# A minibinder for a DUF523 domain-containing protein

The target is a DUF523 domain-containing protein from the Terrabacteria group.

Target sequence: MVVVSACLVGENCKYSGGNNRNEAVLSYLEGKEYITICPECTGGLSTPREPAEIIGGEGKDVIDGNCKVISRVGVDVTKEYMKGARISLEEAKKYDAELAILKEGSPSCGVNKIHNGEFKGIKKVGKGVTAALFEMNGIRAISEKDLEQKRQK

Starting binder: DAIKEFRRRAFAQANRFFLRAGEVLRALGFSPSETYRIVRRERRRVYDPIHDFTKLLRRLKAAQ

Here is the predicted structure of the unmutated complex.
Amino acid sequence: MVVVSACLVGENCKYSGGNNRNEAVLSYLEGKEYITICPECTGGLSTPREPAEIIGGEGKDVIDGNCKVISRVGVDVTKEYMKGARISLEEAKKYDAELAILKEGSPSCGVNKIHNGEFKGIKKVGKGVTAALFEMNGIRAISEKDLEQKRQK
Amino acid sequence: DAIKEFRRRAFAQANRFFLRAGEVLRALGFSPSETYRIVRRERRRVYDPIHDFTKLLRRLKAAQ
């Protein structure tokens, strides 16, 4: 079972209300069992919504209570991100997920990179809240960028 | 094996169906967040029987 960020398969759940339909992801999922998740939507965040970034850390630090997820307008959305991550993990476990394909750069789903918390489009190495929680629970996470790179070989 | 292939096809069909259902809800004027929540709720009502029947098939195979 594969768990995939809903926006990568064309669901309109991005913070802007659009999607991130990705052909490398869809090609990889061909012939595979998968379910979709949207931790931000499941955590109670609206779509569209203000963009948010992790401030002063990465997903593991949010989980440990050492930093927060803050929206561009200064609203603390840490509880919503944690709720969405926990619900998404419960769904992944329920359906015996062994792999997650998560949207790169997202404060929830980012696998290799996240925004640095300055709201200036600058990314740093790190995992989002959901990606970190999944790996702590033995579910391997890769991104659409990892799949795009693999296909270009 | 036949059980794994059944599960794979059933989830794939459910996923295609509910992607289209979400597009219809958006066309009817539901917001993206409303659409996602509605589709997720209804999609689970299909996922759960697929998962439960897969478990039954595995138990029946193990009893042979």
């Amino acid at each position: 079972m594969v768990v995939v960020s809903a926006c990568l398969v064309g669901e309109n759940c991005k913070y802007s209300g659009g999607n991130n339909r990705n052909e490398a992801v869809l090609s990889y999922l061909e012939g595979k069992e998968y379910i979709t998740i949207c931790p931000e939507c499941t955590g109670g965040l609206s779509t569209p919504r203000e963009p948010a970034e992790i401030i002063g850390g990465e997903g593991k630090d949010v989980i440990d209570g050492n930093c927060k997820v803050i929206s561009r307008v200064g609203v603390d959305v840490t509880k919503e991100y944690m709720k969405g991550a926990r619900i998404s993990l419960e769904e992944a476990k329920k359906y015996d997920a062994e792999l997650a394909i998560l949207k790169e750069g997202s404060p929830s789903c980012g696998v290799n990179k996240i925004h640095n918390g300055e709201f200036k489009g600058i990314k740093k190495v790190g995992k989002g809240v959901t990606a970190a929680l999944f790996e702590m629970n033995g579910i391997r996470a890769i991104s659409e960028k990892d799949l795009e790179q693999k296909r270009q070989k | 094996d036949a059980i794994k292939e059944f599960r794979r096809r059933a989830f794939a069909q459910a996923n295609r169906f509910f992607l289209r259902a979400g597009e219809v809800l958006r066309a009817l004027g539901f917001s993206p967040s409303e659409t996602y929540r509605i589709v997720r709720r209804e999609r689970r009502r299909v996922y759960d029987p697929i998962h439960d029947f897969t478990k039954l098939l595995r138990r029946l195979k193990a009893a042979q």

All structures and outcomes here are computed predictions, not measurements.

## L19E + R44K

Q: How does the two-helix binder take L19E + R44K?

A: It scores below the starting design, which remains the incumbent. Binder Leu19 grazes target Val9, Gly10 and Glu11, while Arg44 forms a salt bridge with target Glu91. Lysine keeps the charge but may not reproduce that geometry. The variant cannot be placed reliably, so either mutation could be responsible.

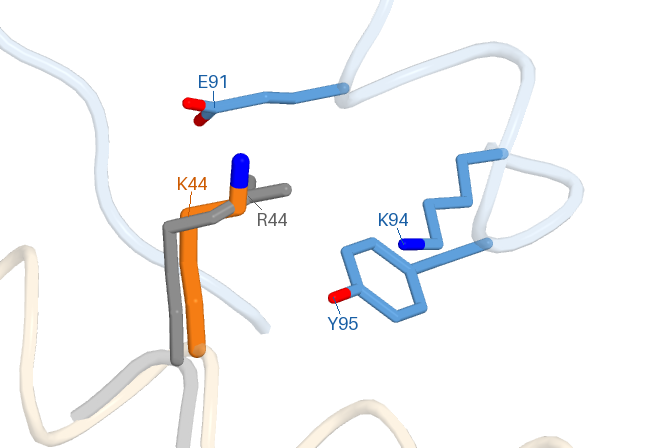
R44K near target Glu91, Lys94 and Tyr95, with the old side chain gray, the new one orange and target residues blue. Dashes in these pictures mark polar contacts in a single prediction; the text goes by what most predictions agree on, which may be fewer bonds.

## N15Q + R43F

Q: What follows from N15Q + R43F?

A: The pair is predicted to diminish binding and is dropped. Binder Asn15 hydrogen-bonds to the backbone of target Tyr34, and Arg43 engages target Glu11 and Thr36. Phenylalanine cannot replace those polar bonds and glutamine may overreach, though the new binding geometry is uncertain.

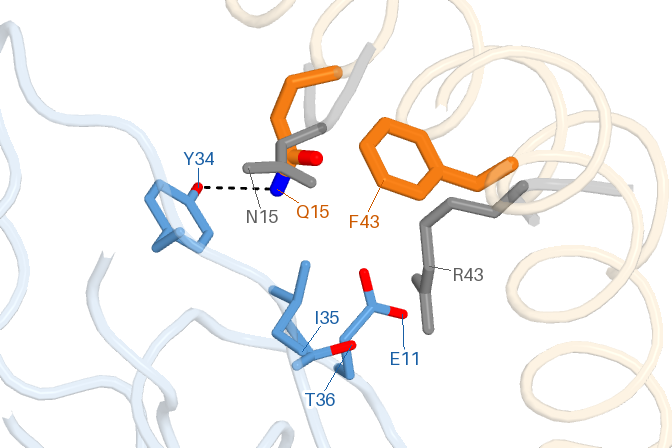
N15Q + R43F beside target Glu11, Tyr34 and Thr36.

## R26S + D48Y

Q: What does R26S + D48Y do?

A: It is predicted to destabilize the complex severely and is discarded. Binder Arg26 only brushes target Asn12, whereas Asp48 makes a salt bridge with target Lys94 and a hydrogen bond to Tyr95. Losing that acid is the likelier cause, but no dependable arrangement emerges to check.

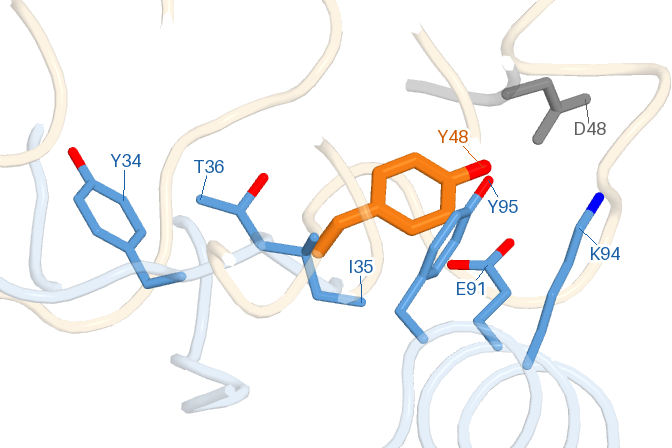
D48Y, overlaid on the earlier design's pose, near target Lys94 and Tyr95.

## R7N + P32S

Q: Does R7N + P32S matter?

A: The modelled interface holds level, so the incumbent stays. Binder position 7 gives up a salt bridge to target Glu33 and a bond to the Tyr95 backbone. Ser32 trades proline's contacts with target Gly17 and Thr47 for a bond to the Asn12 backbone. New bonds from binder Arg37 to the target's Cys41 and Leu45 backbones may offset the losses.

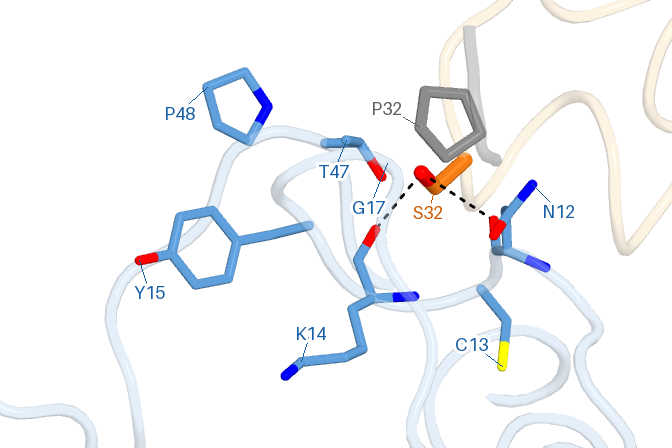
P32S among target Asn12, Gly17 and Thr47.

## R7I + N15S

Q: How does R7I + N15S fare?

A: This variant is predicted to bind more weakly and is set aside, with its position on the target unresolved. Since the binder has just tolerated losing Arg7, suspicion leans toward Ser15, perhaps too short to reach the target's Tyr34 backbone.

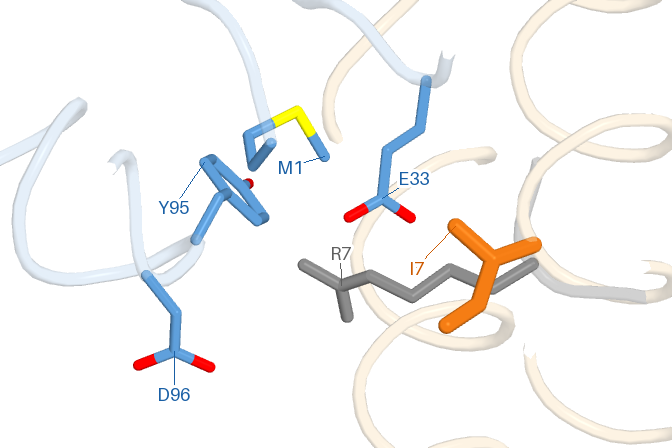
R7I, superimposed on the earlier design's pose, near target Glu33 and Tyr95.

## R7N + R44W + Y47F

Q: What comes of R7N + R44W + Y47F?

A: The modelled interface deteriorates, and the incumbent stands. Tryptophan cannot form binder Arg44's salt bridge to target Glu91. Phe47 keeps the ring that lies against target Ile35 and Tyr95 but lacks the hydroxyl. R7N was tolerated earlier, which points to these two, although the model settles on no clear placement.

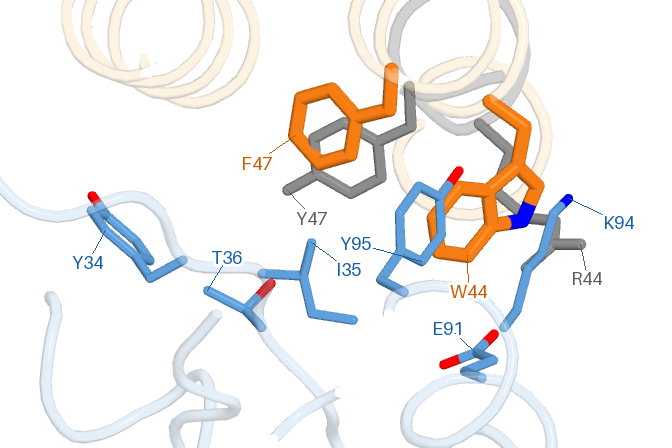
Y47F + R44W near target Ile35, Glu91 and Tyr95.

## A2P + S33N + Y36F

Q: And A2P + S33N + Y36F?

A: Predicted binding is about unchanged, and nothing is kept. Binder position 2 has no lasting target contact, and Asn33, like serine, bonds to the target's Thr47 backbone. Phe36 loses tyrosine's bond to the target's Cys38 backbone but still rests against Cys38 and Cys41, suggesting that the ring matters more than the hydroxyl.

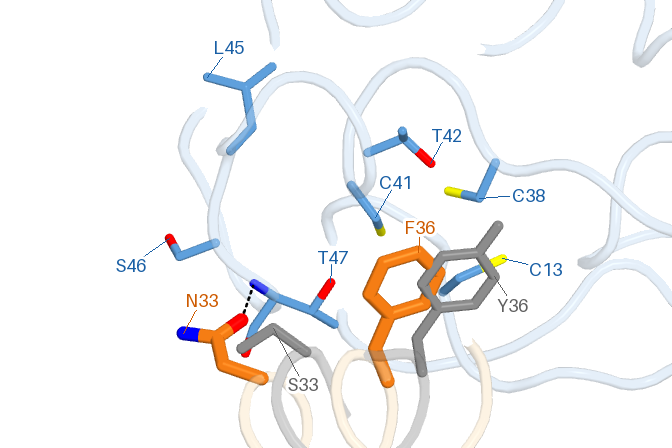
Y36F + S33N beside target Cys38, Cys41 and Thr47.

## R26E + Y36W

Q: What happens with R26E + Y36W?

A: It scores about level with the incumbent and is not adopted. Binder Glu26 gains a hydrogen bond to target Asn12. Trp36 loses the backbone bond but touches target Ala6, Ile37, Cys38 and Cys41, so this patch seems to accept a larger ring.

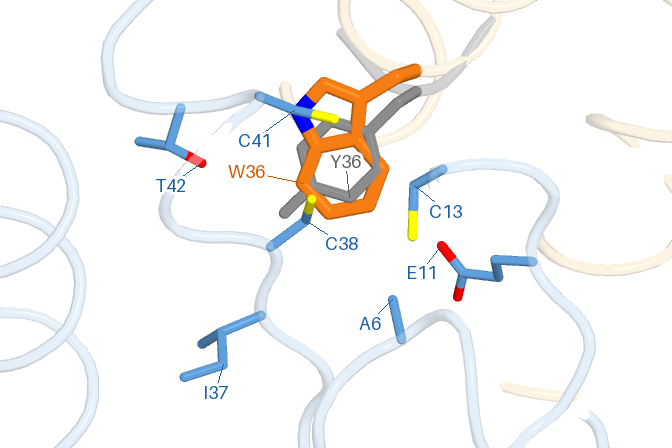
Y36W among target Ala6, Ile37, Cys38 and Cys41.

## R43K + F53E

Q: What is the effect of R43K + F53E?

A: The pair is predicted to boost binding and joins the incumbent. Binder Lys43 preserves arginine's links to target Glu11 and Thr36, and position 53 makes no persistent target contact before or after. Elsewhere, binder Lys55 gains a salt bridge to target Asp96, while Arg7 loses its bond to target Tyr95. The gain may be indirect, and neither mutation can claim it alone.

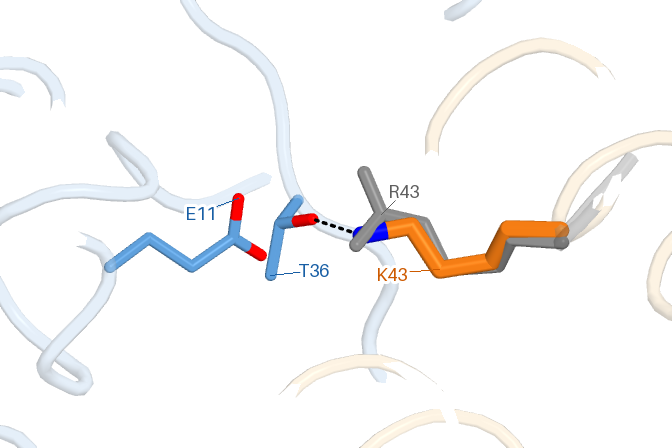
R43K with target Glu11 and Thr36.

## F11H + R40K + R44E

Q: How does F11H + R40K + R44E compare?

A: It scores far below the incumbent and is rejected, with no trustworthy model of the complex. Binder Arg40 and Arg44 both pair with target Glu91, which Glu44 would probably repel. Histidine also puts a polar ring where binder Phe11 meets the target's hydrophobic Met1 and Ile35.

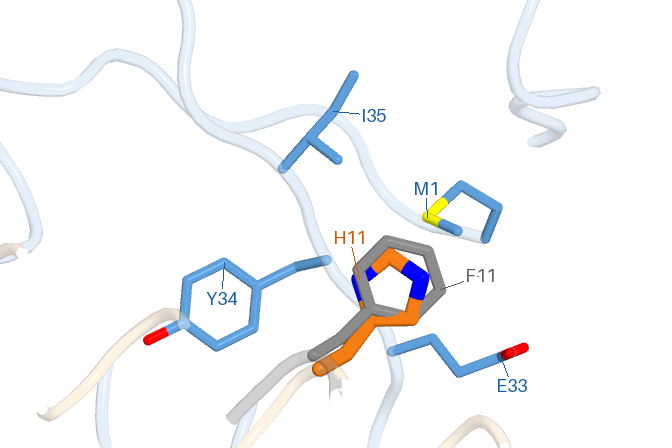
F11H near target Met1 and Ile35.

## A12Q + P32T

Q: What does A12Q + P32T bring?

A: The modelled interface improves, and both mutations are carried forward. Binder Ala12 had no stable contact, but Gln12 reaches the backbone of target Leu29, Glu30 and Lys32 and leans on Tyr34. A long amide suits such exposed backbone, since it both donates and accepts hydrogen bonds. Binder position 32 shifts from target Thr47 to Cys13, and binder Arg8, Arg26 and Ser33 also gain bonds.

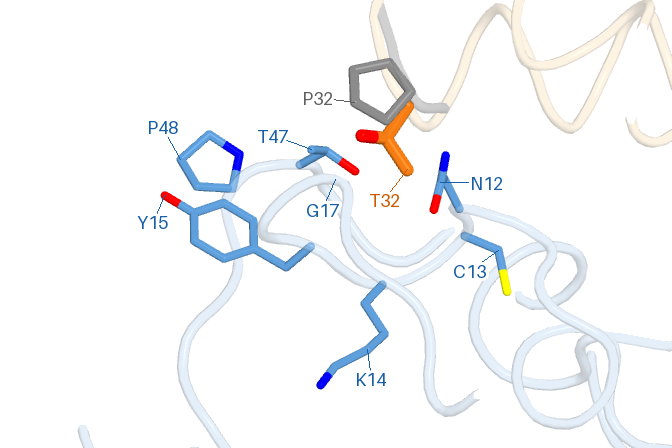
P32T near target Asn12, Cys13 and Thr47.

## Y36F + R40Y + D52N

Q: Where does Y36F + R40Y + D52N lead?

A: The trio is predicted to stabilize the complex and enters the incumbent. Binder Tyr40 replaces arginine's salt bridge to target Glu91 with a hydrogen bond and stays against Thr42. Phe36 sits on target Cys13, Cys38 and Cys41, while position 52 remains out of contact. Y36F appeared in a neutral step earlier, making Tyr40 a plausible but unproven contributor.

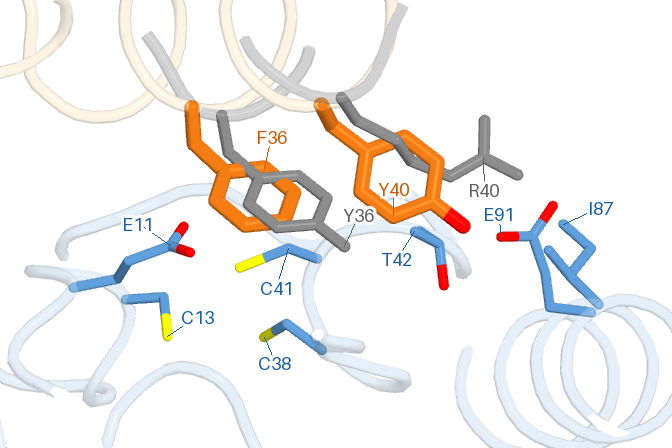
Y36F + R40Y beside target Cys38, Cys41, Thr42 and Glu91.

## F11H + Y47E

Q: What about F11H + Y47E?

A: The variant is predicted to bind much more weakly and is dropped. Binder His11 loses phenylalanine's contact with target Ile35. Glu47 still touches target Ile35 and Tyr95 but lacks tyrosine's bond to the Thr36 backbone. Polar groups probably cover this hydrophobic surface poorly.

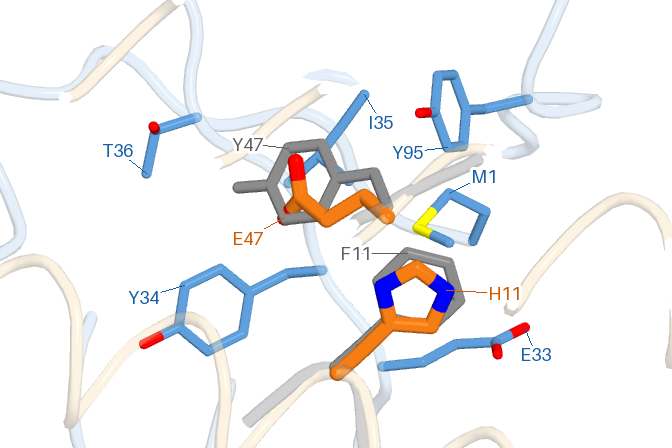
F11H + Y47E around target Met1, Ile35 and Tyr95.

## E23Q + R26E + T32P

Q: Does E23Q + R26E + T32P shift anything?

A: Predicted binding hardly moves, and the incumbent remains. Binder position 23 stays clear of the target, and Glu26 again bonds to target Asn12. Pro32 keeps target Thr47 but lets go of Asn12, and binder Ser33 loses a backbone bond to Thr47. These changes may cancel.

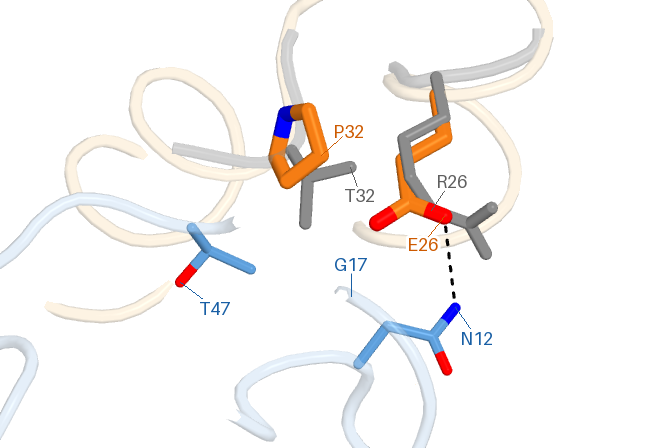
T32P + R26E near target Asn12 and Thr47.

## N15E + T32I

Q: How does the binder respond to N15E + T32I?

A: The modelled interface deteriorates sharply, so neither is kept. Binder Glu15 loses the bond to the target's Tyr34 backbone and brings negative charge close to Glu11. Ile32 retains only target Thr47, much as proline does without penalty, so Glu15 is the likelier cause.

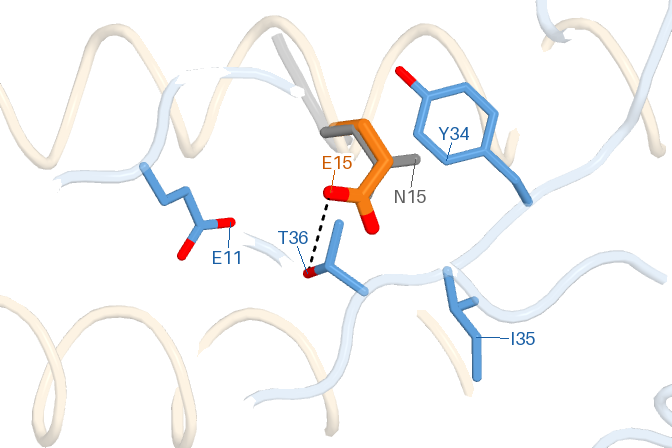
N15E between target Glu11 and Tyr34.

## R7H + F11Y + K43S

Q: What results from R7H + F11Y + K43S?

A: It is predicted to diminish binding greatly and is discarded. Binder Ser43 reaches neither target Glu11 nor Thr36, His7 loses the salt bridge to target Glu33, and Tyr11 keeps phenylalanine's contacts. Losing Lys43 may matter most, though the mutations are not tested separately.

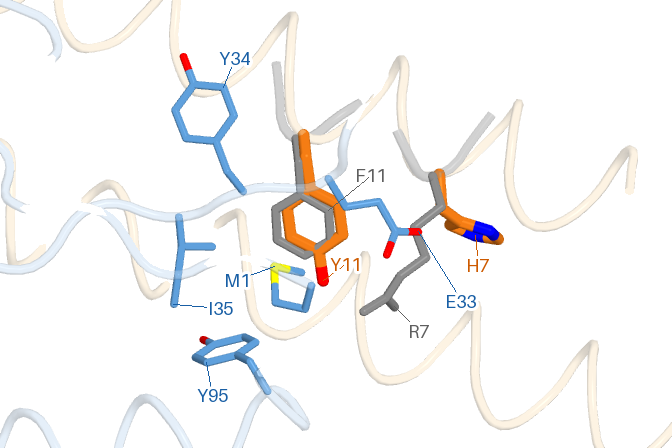
F11Y + R7H near target Met1, Glu33 and Ile35.

## R20L + T32P

Q: What does R20L + T32P change?

A: The score is essentially the same, and the incumbent stays. Binder position 20 makes no regular target contact, and Pro32 again holds target Thr47 without Asn12. Restoring proline costs little in both attempts, suggesting that Gln12 supplied most of the gain from A12Q + P32T.

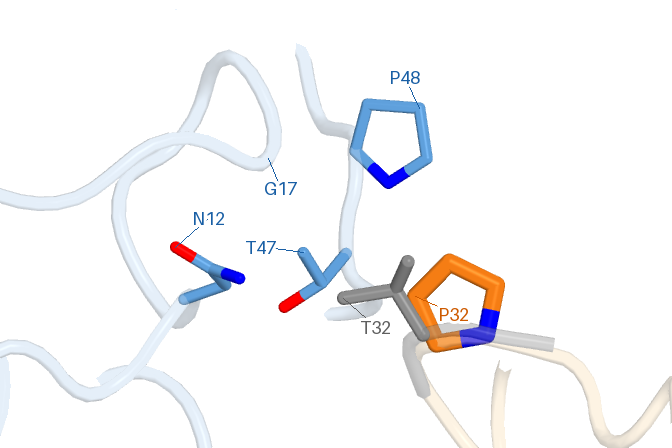
T32P near target Asn12 and Thr47.

## What the target wants

The best design carries A12Q + P32T + Y36F + R40Y + R43K + D52N + F53E. It scores far above the start, and its interface is modelled with confidence.

Final binder: DAIKEFRRRAFQQANRFFLRAGEVLRALGFSTSETFRIVYREKRRVYDPIHNETKLLRRLKAAQ

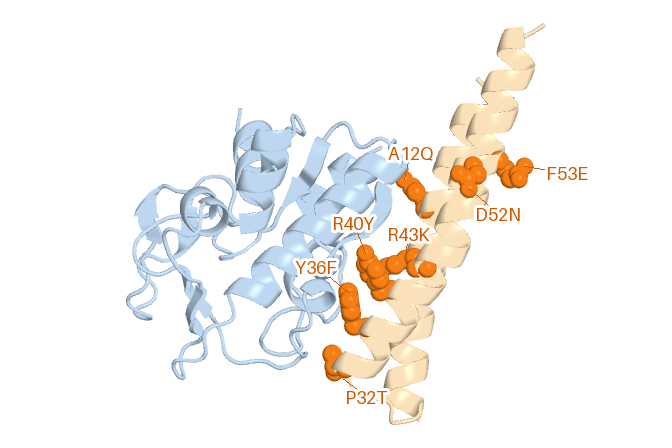
The whole final complex, with the target pale blue, the binder pale orange and side chains that differ from the start as orange spheres.

On the binder's first helix, the predictions favor phenylalanine at 11 against target Met1 and Ile35, and neutral amides, Gln12 and Asn15, for the target backbone from Leu29 to Tyr34.

On the second helix, they favor an aromatic ring at 36 over the target's cysteines and tyrosine at 47 against target Ile35 and Tyr95. Polar partners complete the interface: binder Tyr40 and Arg44 for target Glu91, a long positive side chain at 43 for target Glu11, and Asp48 for target Lys94. Binder positions 26, 32 and 33 appear more forgiving.

The predictions argue against acids at binder positions 15, 44 and 47, histidine at 11, and removing the charge at 43, 44 or 48. Every step combines mutations, so these preferences for single positions remain inferences.